Target: DUF1905 domain-containing protein, from Bacteria

Target sequence: MKKYKVTGKIKRFPGKGGWFYVELNKKMSEVLRPLVKNRWPALLAASFTLNQTSWKSSIMPIKEGPLFIALPAKIRKCEQLEEGQKVNIEFLLSDNRIF

Starting binder: SDLLDEMKKVLEEMKKKMGEIASKAVGKKENFFELFDFMGALLNEEKYEKDMKELKSKLSDKEFKKVEKEIEKEYGKYFDKFLELDQKYLEKNN

Structure prediction before any mutation:
């Protein structure tokens, strides 16, 4: 089981009222993109860990951009996460459709 | 499945609500906030910023700030719904 590591700043979109997310870097996005591109839905199931908190969600695509990880409200409250904060996220792919 | 259909409908309703806010403010336009391609894009910053620039150009600063807040609120609300459905979908597949 391959473990992936992401380091990135927490971004918001759109604007100050927007959603919280972290982008995968360019190299990792291109490695994983084939697993998302030809799927319905274009969601890549994974188990994420940030500090002491873990959750299940999907890696999702940005239009003509990198893949991203959305940060649910419960995780942000538990870990006291803020826009602009640099975080380290580890994840394991759990999507049943990976071949 | 029914959950995938619900997720798709959430994105469609999201576009609809954001577009209604914009159209009410500056006049009808059917292509406001066409942000999502469920086969390849769940976030589209370029299209969003283009539509927001158009709104900013047609509204006073005060009107724009109000419309911007309303649109951002709908975006966040529906994306929260989308993520909840994603989690249910993953639970059903495991």
């Amino acid at each position: 089981m391959k473990k992936y590591k992401v380091t990135g700043k927490i971004k918001r979109f759109p604007g100050k009222g927007g959603w919280f997310y972290v982008e995968l870097n360019k190299k990792m996005s291109e490695v994983l993109r084939p697993l998302v591109k030809n799927r319905w839905p274009a969601l890549l199931a994974a188990s994420f860990t940030l500090n002491q908190t873990s959750w299940k969600s999907s890696i999702m695509p940005i239009k003509e951009g990198p893949l991203f990880i959305a940060l649910p409200a419960k995780i942000r409250k538990c870990e006291q996460l803020e826009e602009g904060q640099k975080v380290n996220i580890e994840f394991l792919l759990s999507d049943n459709r990976i071949f | 499945s029914d959950l995938l259909d619900e997720m798709k409908k959430v994105l469609e309703e999201m576009k609809k609500k954001m577009g209604e806010i914009a159209s009410k403010a500056v006049g009808k336009k059917e292509n406001f906030f066409e942000l999502f391609d469920f086969m390849g894009a769940l976030l589209n910053e370029e299209k969003y910023e283009k539509d927001m620039k158009e709104l900013k150009s047609k509204l006073s600063d005060k009107e724009f700030k109000k419309v911007e807040k309303e649109i951002e609120k709908e975006y966040g609300k529906y994306f929260d719904k989308f993520l909840e459905l994603d989690q249910k979908y993953l639970e059903k597949n495991n």

All structures and outcomes here were computed rather than measured, by predicting each complex and evaluating its interface.

The first step changed the binder's L to Y at position 43 and D to P at position 80, and predicted affinity fell. In the binder's loop, L43 had nestled against target F13, Y21, I62 and F68. Tyrosine kept only I62 and the backbone hydrogen bond to target K63, suggesting a poor fit. P80 reached target W19, though proline may have strained helix 3.

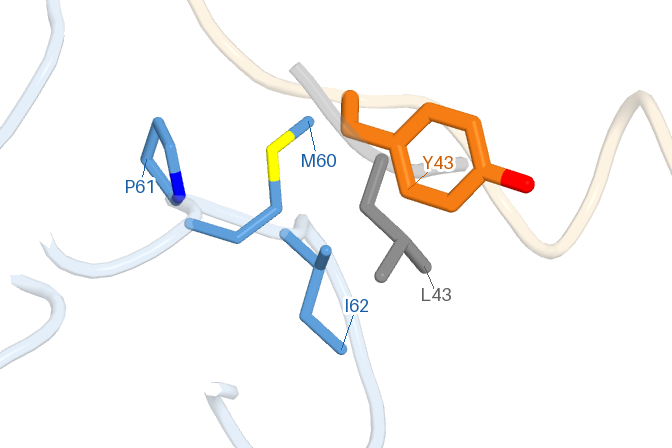
L to Y at position 43 (old binder overlaid on the new pose), with the old side chain gray, the new one orange, and target M60, P61 and I62 blue. In every panel, a dashed line is a polar contact in that particular model; the text goes by what most predictions agree on, which may be fewer bonds.

Changing M to V at position 7 and G to K at position 76 in the starting design was predicted to be deleterious. V7 in helix 1 met target P41, where methionine had grazed target L43. K76 in helix 3 only brushed target G17 and W19, and binder N93 lost its hydrogen bond to target N96. New polar contacts appeared elsewhere, so the cause was unclear.

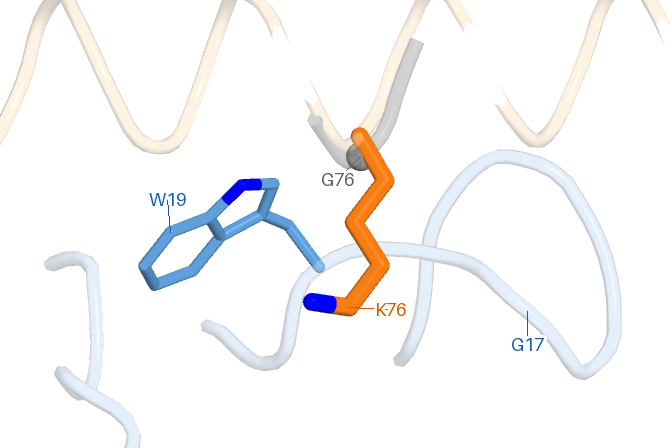
G to K at position 76, with target G17 and W19.

Next, F to I at position 38 accompanied G to K at position 76, for a predicted loss. Loop residue 38 still touched target W40, but isoleucine probably covered the indole less well than an aromatic ring. K76 again found little to hold, and binder L43 parted from target Y21.

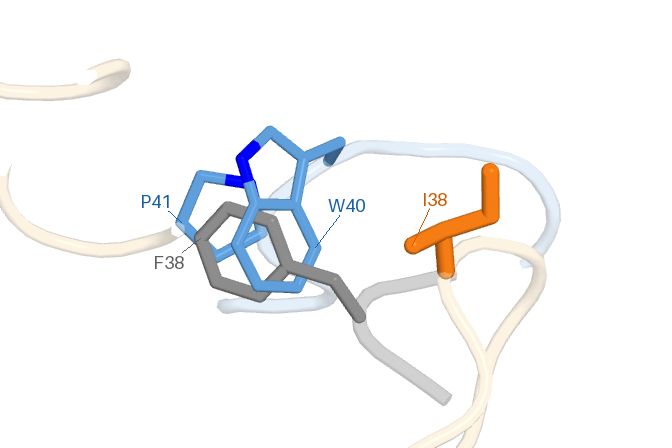
F to I at position 38, with target W40 and P41.

With N to L at position 44 and D to L at position 80, predicted affinity fell sharply. L44 kept the contact with target K63, while L80, like the aspartate, had no lasting partner. Nearby, binder F38, L42 and L43 lost target W40, L43 and Y21 respectively, hinting that asparagine helped shape the loop.

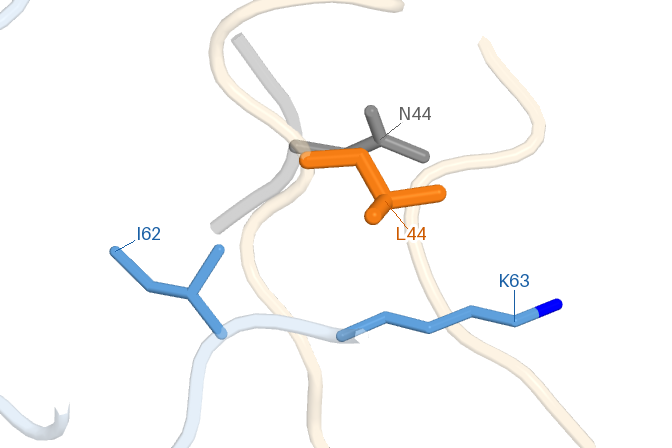
N to L at position 44, with target I62 and K63.

G to R at position 40 and L to W at position 43 together gave a predicted loss. Arginine only skimmed the target, as glycine had. Tryptophan kept the backbone bond to target K63 but traded leucine's hydrophobic partners for target W19. As with tyrosine, the ring seemed too bulky for leucine's site.

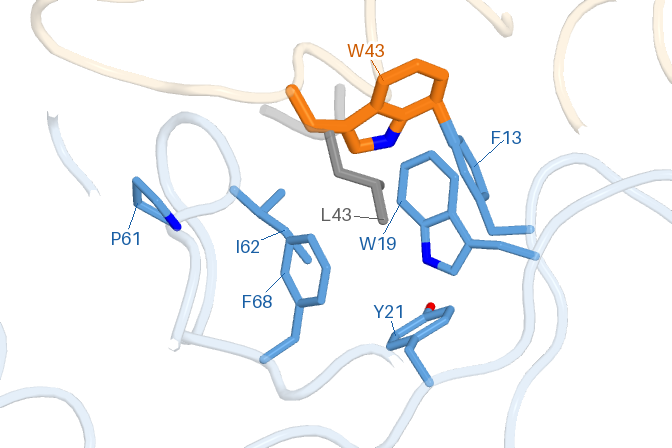
L to W at position 43, with target F13, W19, Y21, I62 and F68.

The step combining N to Q at position 44 with D to Y at position 86 was predicted to be strongly deleterious. D86 in helix 3 had hydrogen bonded to both the backbone and side chain of target S58. Tyrosine lay against target L43, S57 and S58 without those bonds, plausibly removing a polar anchor. Q44 still touched target K63, and its share of the loss could not be separated.

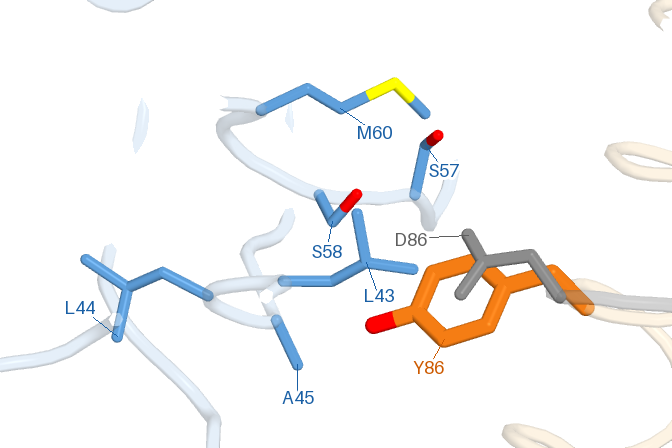
D to Y at position 86, with target L43, S57 and S58.

Predicted affinity fell with E to Q at position 49 and D to A at position 86. Residue 49 in helix 2 merely moved its glancing contact from target F13 to P14. Alanine touched target L43 but could not supply the side-chain bonds to S58, which made it the likelier cause.

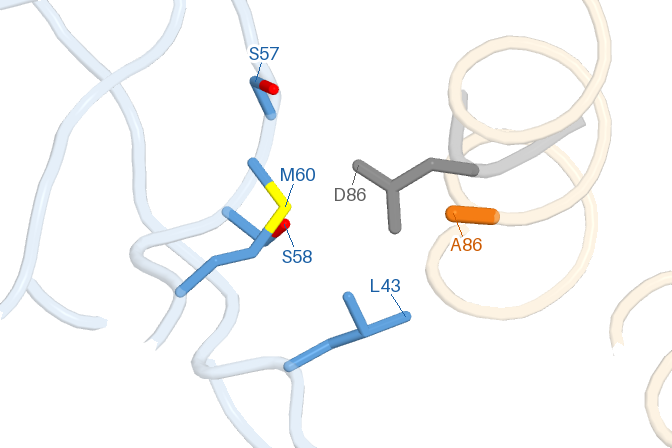
D to A at position 86, with target L43, S57, S58 and M60.

L to F at position 42 and E to K at position 45 brought a predicted gain. F42 kept leucine's contacts with target L43, M60 and P61, including the backbone bond to P61, and added target A42 and F68, apparently filling this hydrophobic patch more fully. K45 in helix 2 stayed against target F13 and hydrogen bonded to Y21, despite the like charge of target K11 nearby. Both changes were carried forward in the best design so far.

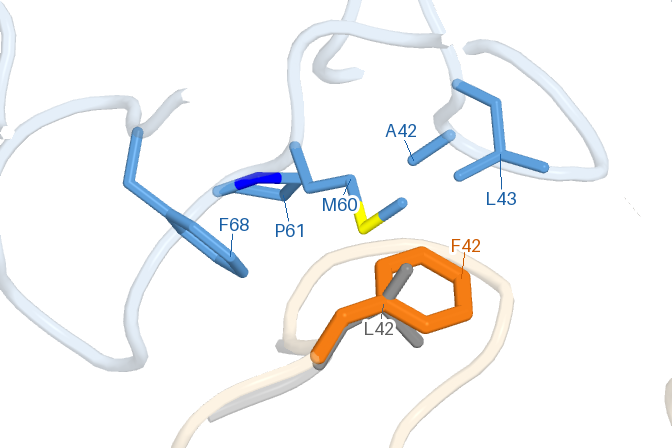
L to F at position 42, with target A42, L43, M60, P61 and F68.

On that background, L to D at position 43 and Y to A at position 48 produced a large predicted loss. D43 gave up leucine's hydrophobic contacts and the backbone bond to target K63, as might be expected of a charge facing a greasy surface. A48 in helix 2 no longer reached target F13 and P14, and the binder shifted on the target.

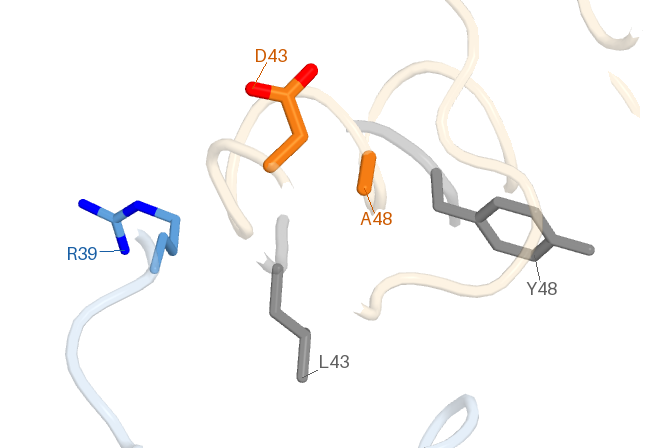
L to D at position 43 and Y to A at position 48 (old binder overlaid on the new pose), with target R39.

K to L at position 8 plus Y to E at position 89 was predicted to be deleterious. Locally both looked useful: L8 leaned more fully on target W40, and E89 formed a salt bridge with target R97 where tyrosine had lacked a stable partner. However, binder F42 lost its packing against target P61, and binder L43 against Y21, which may have outweighed those additions.

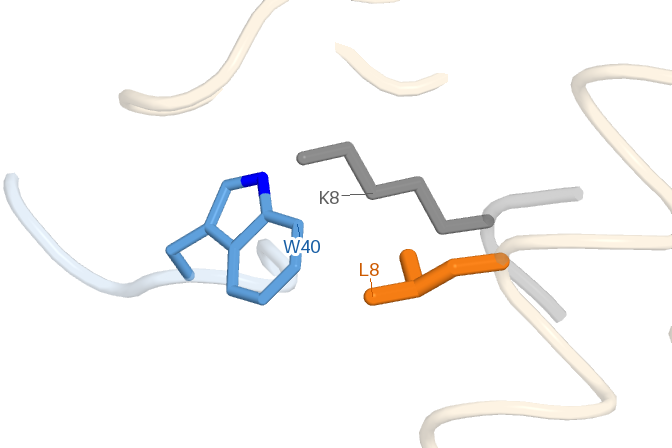
K to L at position 8, with target W40.

After F to I at position 38 and E to F at position 72, predicted affinity fell. I38 held on to target W40 but lost P41 and the backbone bond to target A42. F72 in helix 3 kept target P14 and added G17. Isoleucine at 38 had now featured in losses with different partners, suggesting that the site preferred phenylalanine.

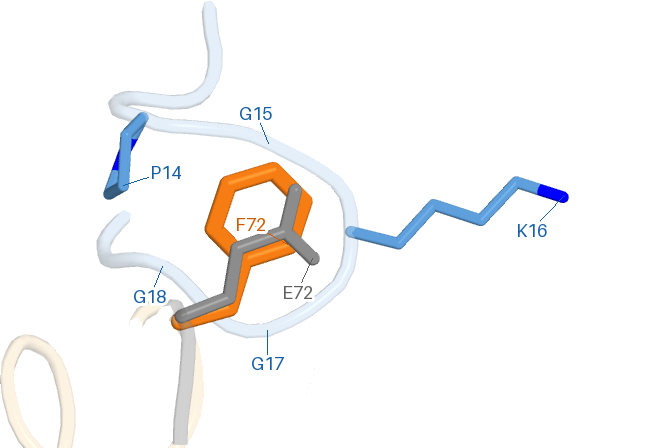
E to F at position 72, with the target loop from P14 to G18.

Reverting F to L at position 42 while changing Y to D at position 48 led to a predicted loss. Leucine gave back the contacts with target A42 and F68, and D48 touched target F13 but not P14. Each change removed a ring from a nonpolar surface, so either could have been responsible.

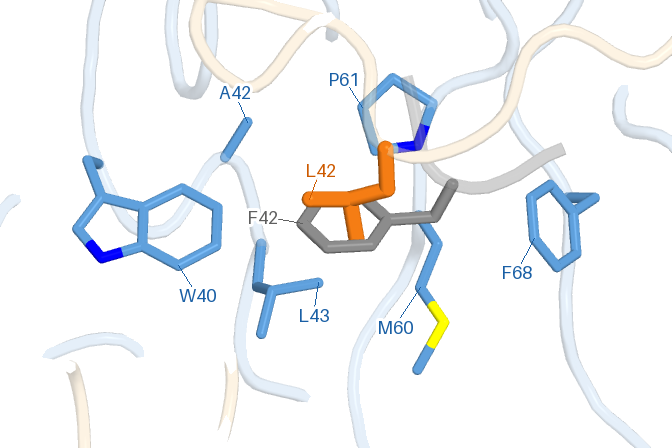
F to L at position 42, with target A42, L43, M60, P61 and F68.

With D to E at position 80 and D to N at position 86, predicted affinity rose. D80 had only grazed target W19, whereas the longer glutamate reached target A73, hydrogen bonded to its backbone and formed a salt bridge with R76. N86 preserved the bonds to target S58, so these needed no negative charge. E80's reach offered a plausible explanation, although neither change was tested alone. Both joined the best design so far.

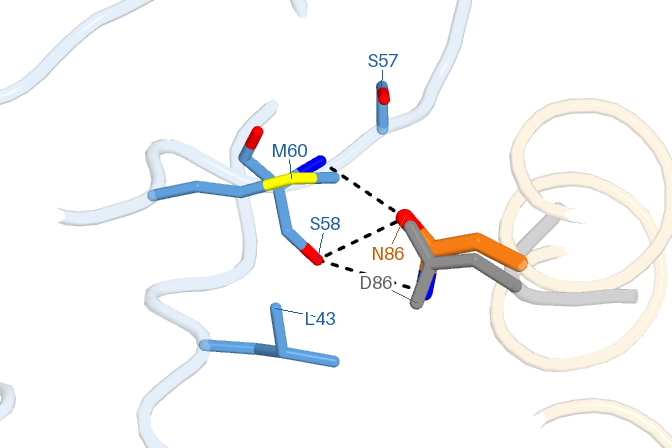
D to N at position 86, with target L43, S57, S58 and M60.

The next step, G to S at position 76 and L to R at position 83, was predicted to be strongly deleterious. S76 touched target G17, which glycine had only brushed, and R83 left target A70 for W19. The binder moved, and its F42 lost target A42 and L43. A long, charged side chain probably suited this nonpolar face of helix 3 poorly.

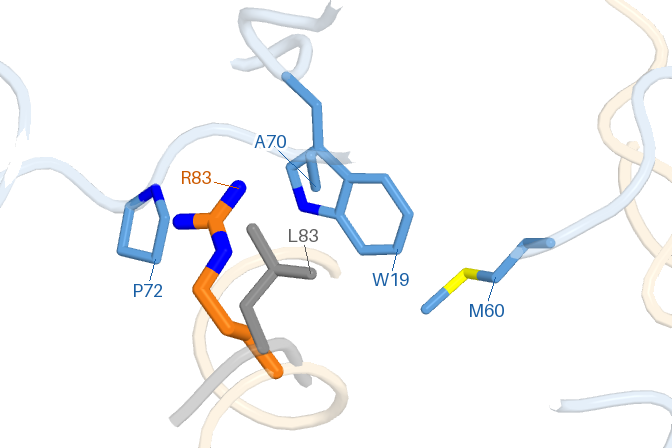
L to R at position 83, with target W19, M60, A70 and P72.

K to W at position 45 with F to I at position 79 was predicted to be neutral. W45 kept target F13 and exchanged the hydrogen bond to Y21 for contact with I62. I79 retained target W19 and added G18, while binder F38 lost some of its hold. Gains and losses seemingly cancelled, and neither change was kept.

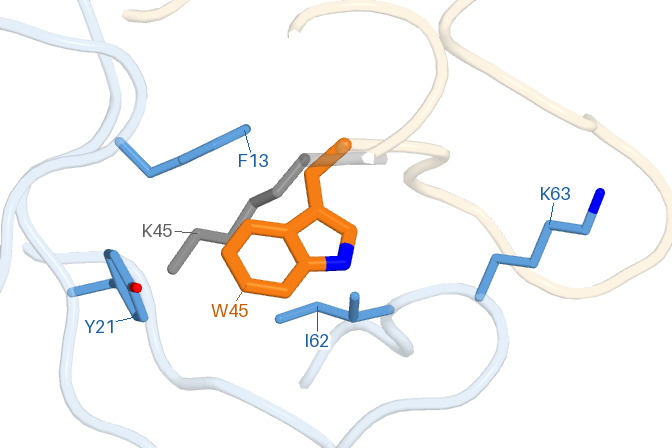
K to W at position 45, with target F13, Y21, I62 and K63.

E to K at position 72 and L to F at position 83 made predicted affinity fall steeply. E72 had rested on target P14 and G15, but lysine scarcely reached G15. F83 moved from target A70 to W19 and P72, and binder L43 lost target W19 and Y21. Like arginine, phenylalanine may have been too large for leucine's place.

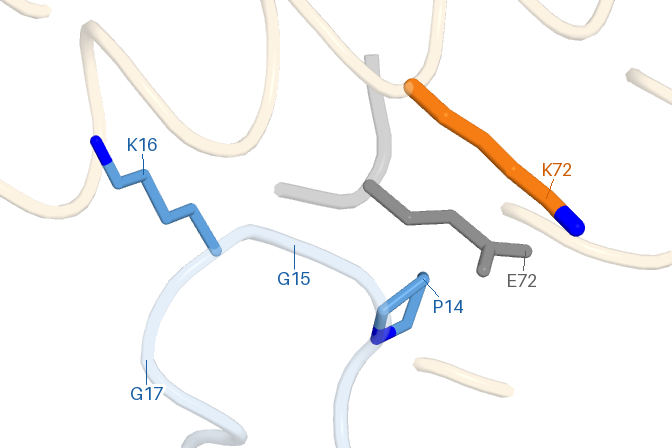
E to K at position 72, with target P14, G15, K16 and G17.

Y to V at position 48, paired with F to L at position 79, gave a predicted loss. Valine kept target F13 but not P14, while L79 still met target W19. Every replacement of Y48 had lost that proline contact, consistent with a ring being needed to span target F13 and P14.

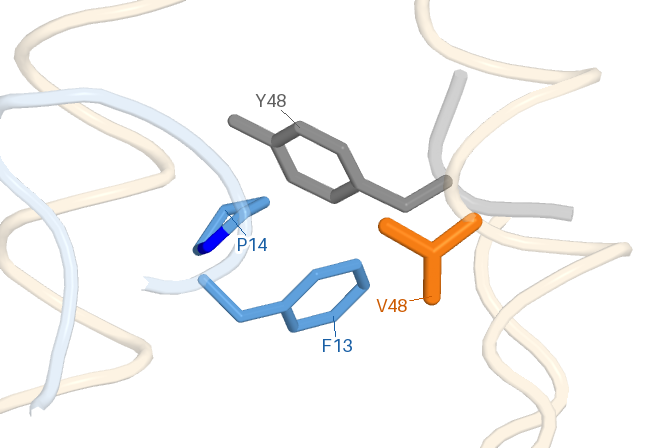
Y to V at position 48, with target F13 and P14.

Changing L to E at position 4 and E to D at position 72 was predicted to be deleterious. L4 in helix 1 had sat against target W40, P41 and F99, a nonpolar cluster that glutamate failed to engage. The shorter D72 retained target P14 but lost G15. Both losses of contact could have contributed.

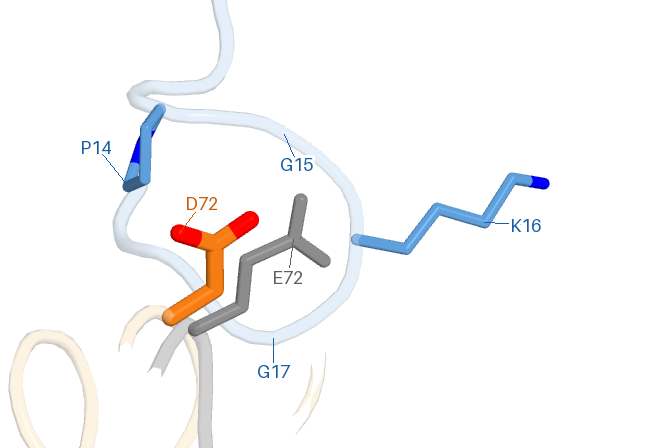
E to D at position 72, with target P14, G15, K16 and G17.

N to V at position 44 and F to Y at position 79 resulted in a large predicted loss. V44 still touched target K63, and Y79 added target A70 to W19, so the direct contacts did not explain it. Binder F38 lost its backbone bond to target A42 and binder F42 lost target F68, again hinting at a disturbed loop.

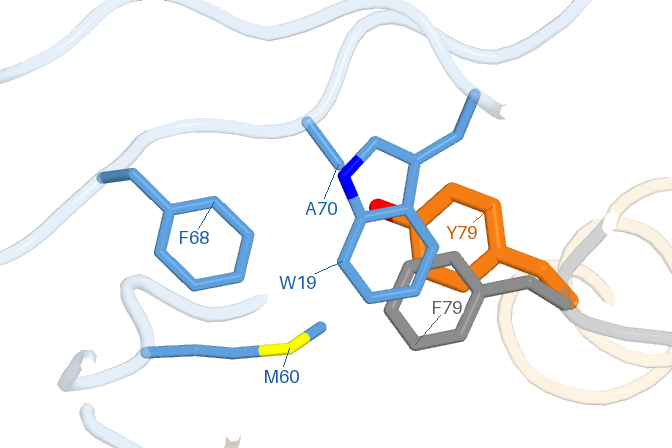
F to Y at position 79, with target W19, M60, F68 and A70.

The best design overall carried L to F at position 42, E to K at position 45, D to E at position 80 and D to N at position 86. Its interface was modelled with confidence, and its predicted affinity exceeded that of the start.

Final binder: SDLLDEMKKVLEEMKKKMGEIASKAVGKKENFFELFDFMGAFLNKEKYEKDMKELKSKLSDKEFKKVEKEIEKEYGKYFEKFLELNQKYLEKNN

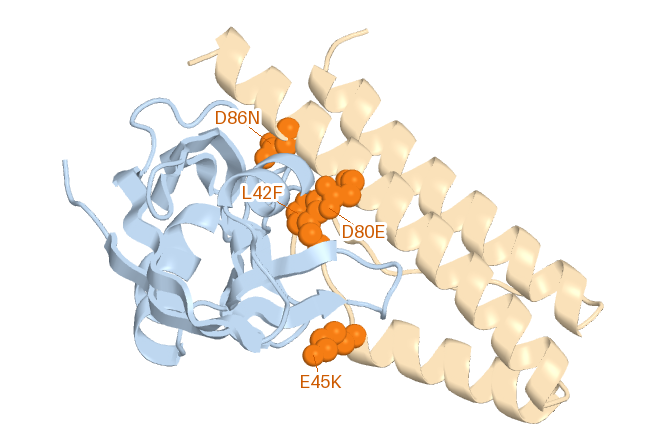
The final complex, with the target pale blue, the binder pale orange and the side chains that differ from the start as orange spheres.

For this target, the predictions favored a binder loop that combined hydrophobic side chains with backbone hydrogen bonds to target A42, P61 and K63. That meant phenylalanine at 38 against target W40, phenylalanine at 42 by target M60 and F68, leucine at 43 among target F13, Y21 and I62, and asparagine at 44, perhaps for loop shape.

Around the loop, they favored leucine at 4 by target W40, tyrosine at 48 across target F13 and P14, glutamate at 72 along target P14 and G15, and leucine at 83 on target A70. The preferred polar anchors were a glutamate at 80 reaching target R76 and a compact hydrogen-bonding residue, asparagine or aspartate, at 86 facing target S58. Binder positions 45 and 79 appeared to allow some variation.

Because changes came in pairs, single-position lessons remained inferences. With that caveat, the predictions argued against aromatic or acidic residues at binder position 43, replacing N44, bulkier residues at 83, removing the rings at 38, 42 or 48, an acid at 4, and giving up the hydrogen bonds to target S58.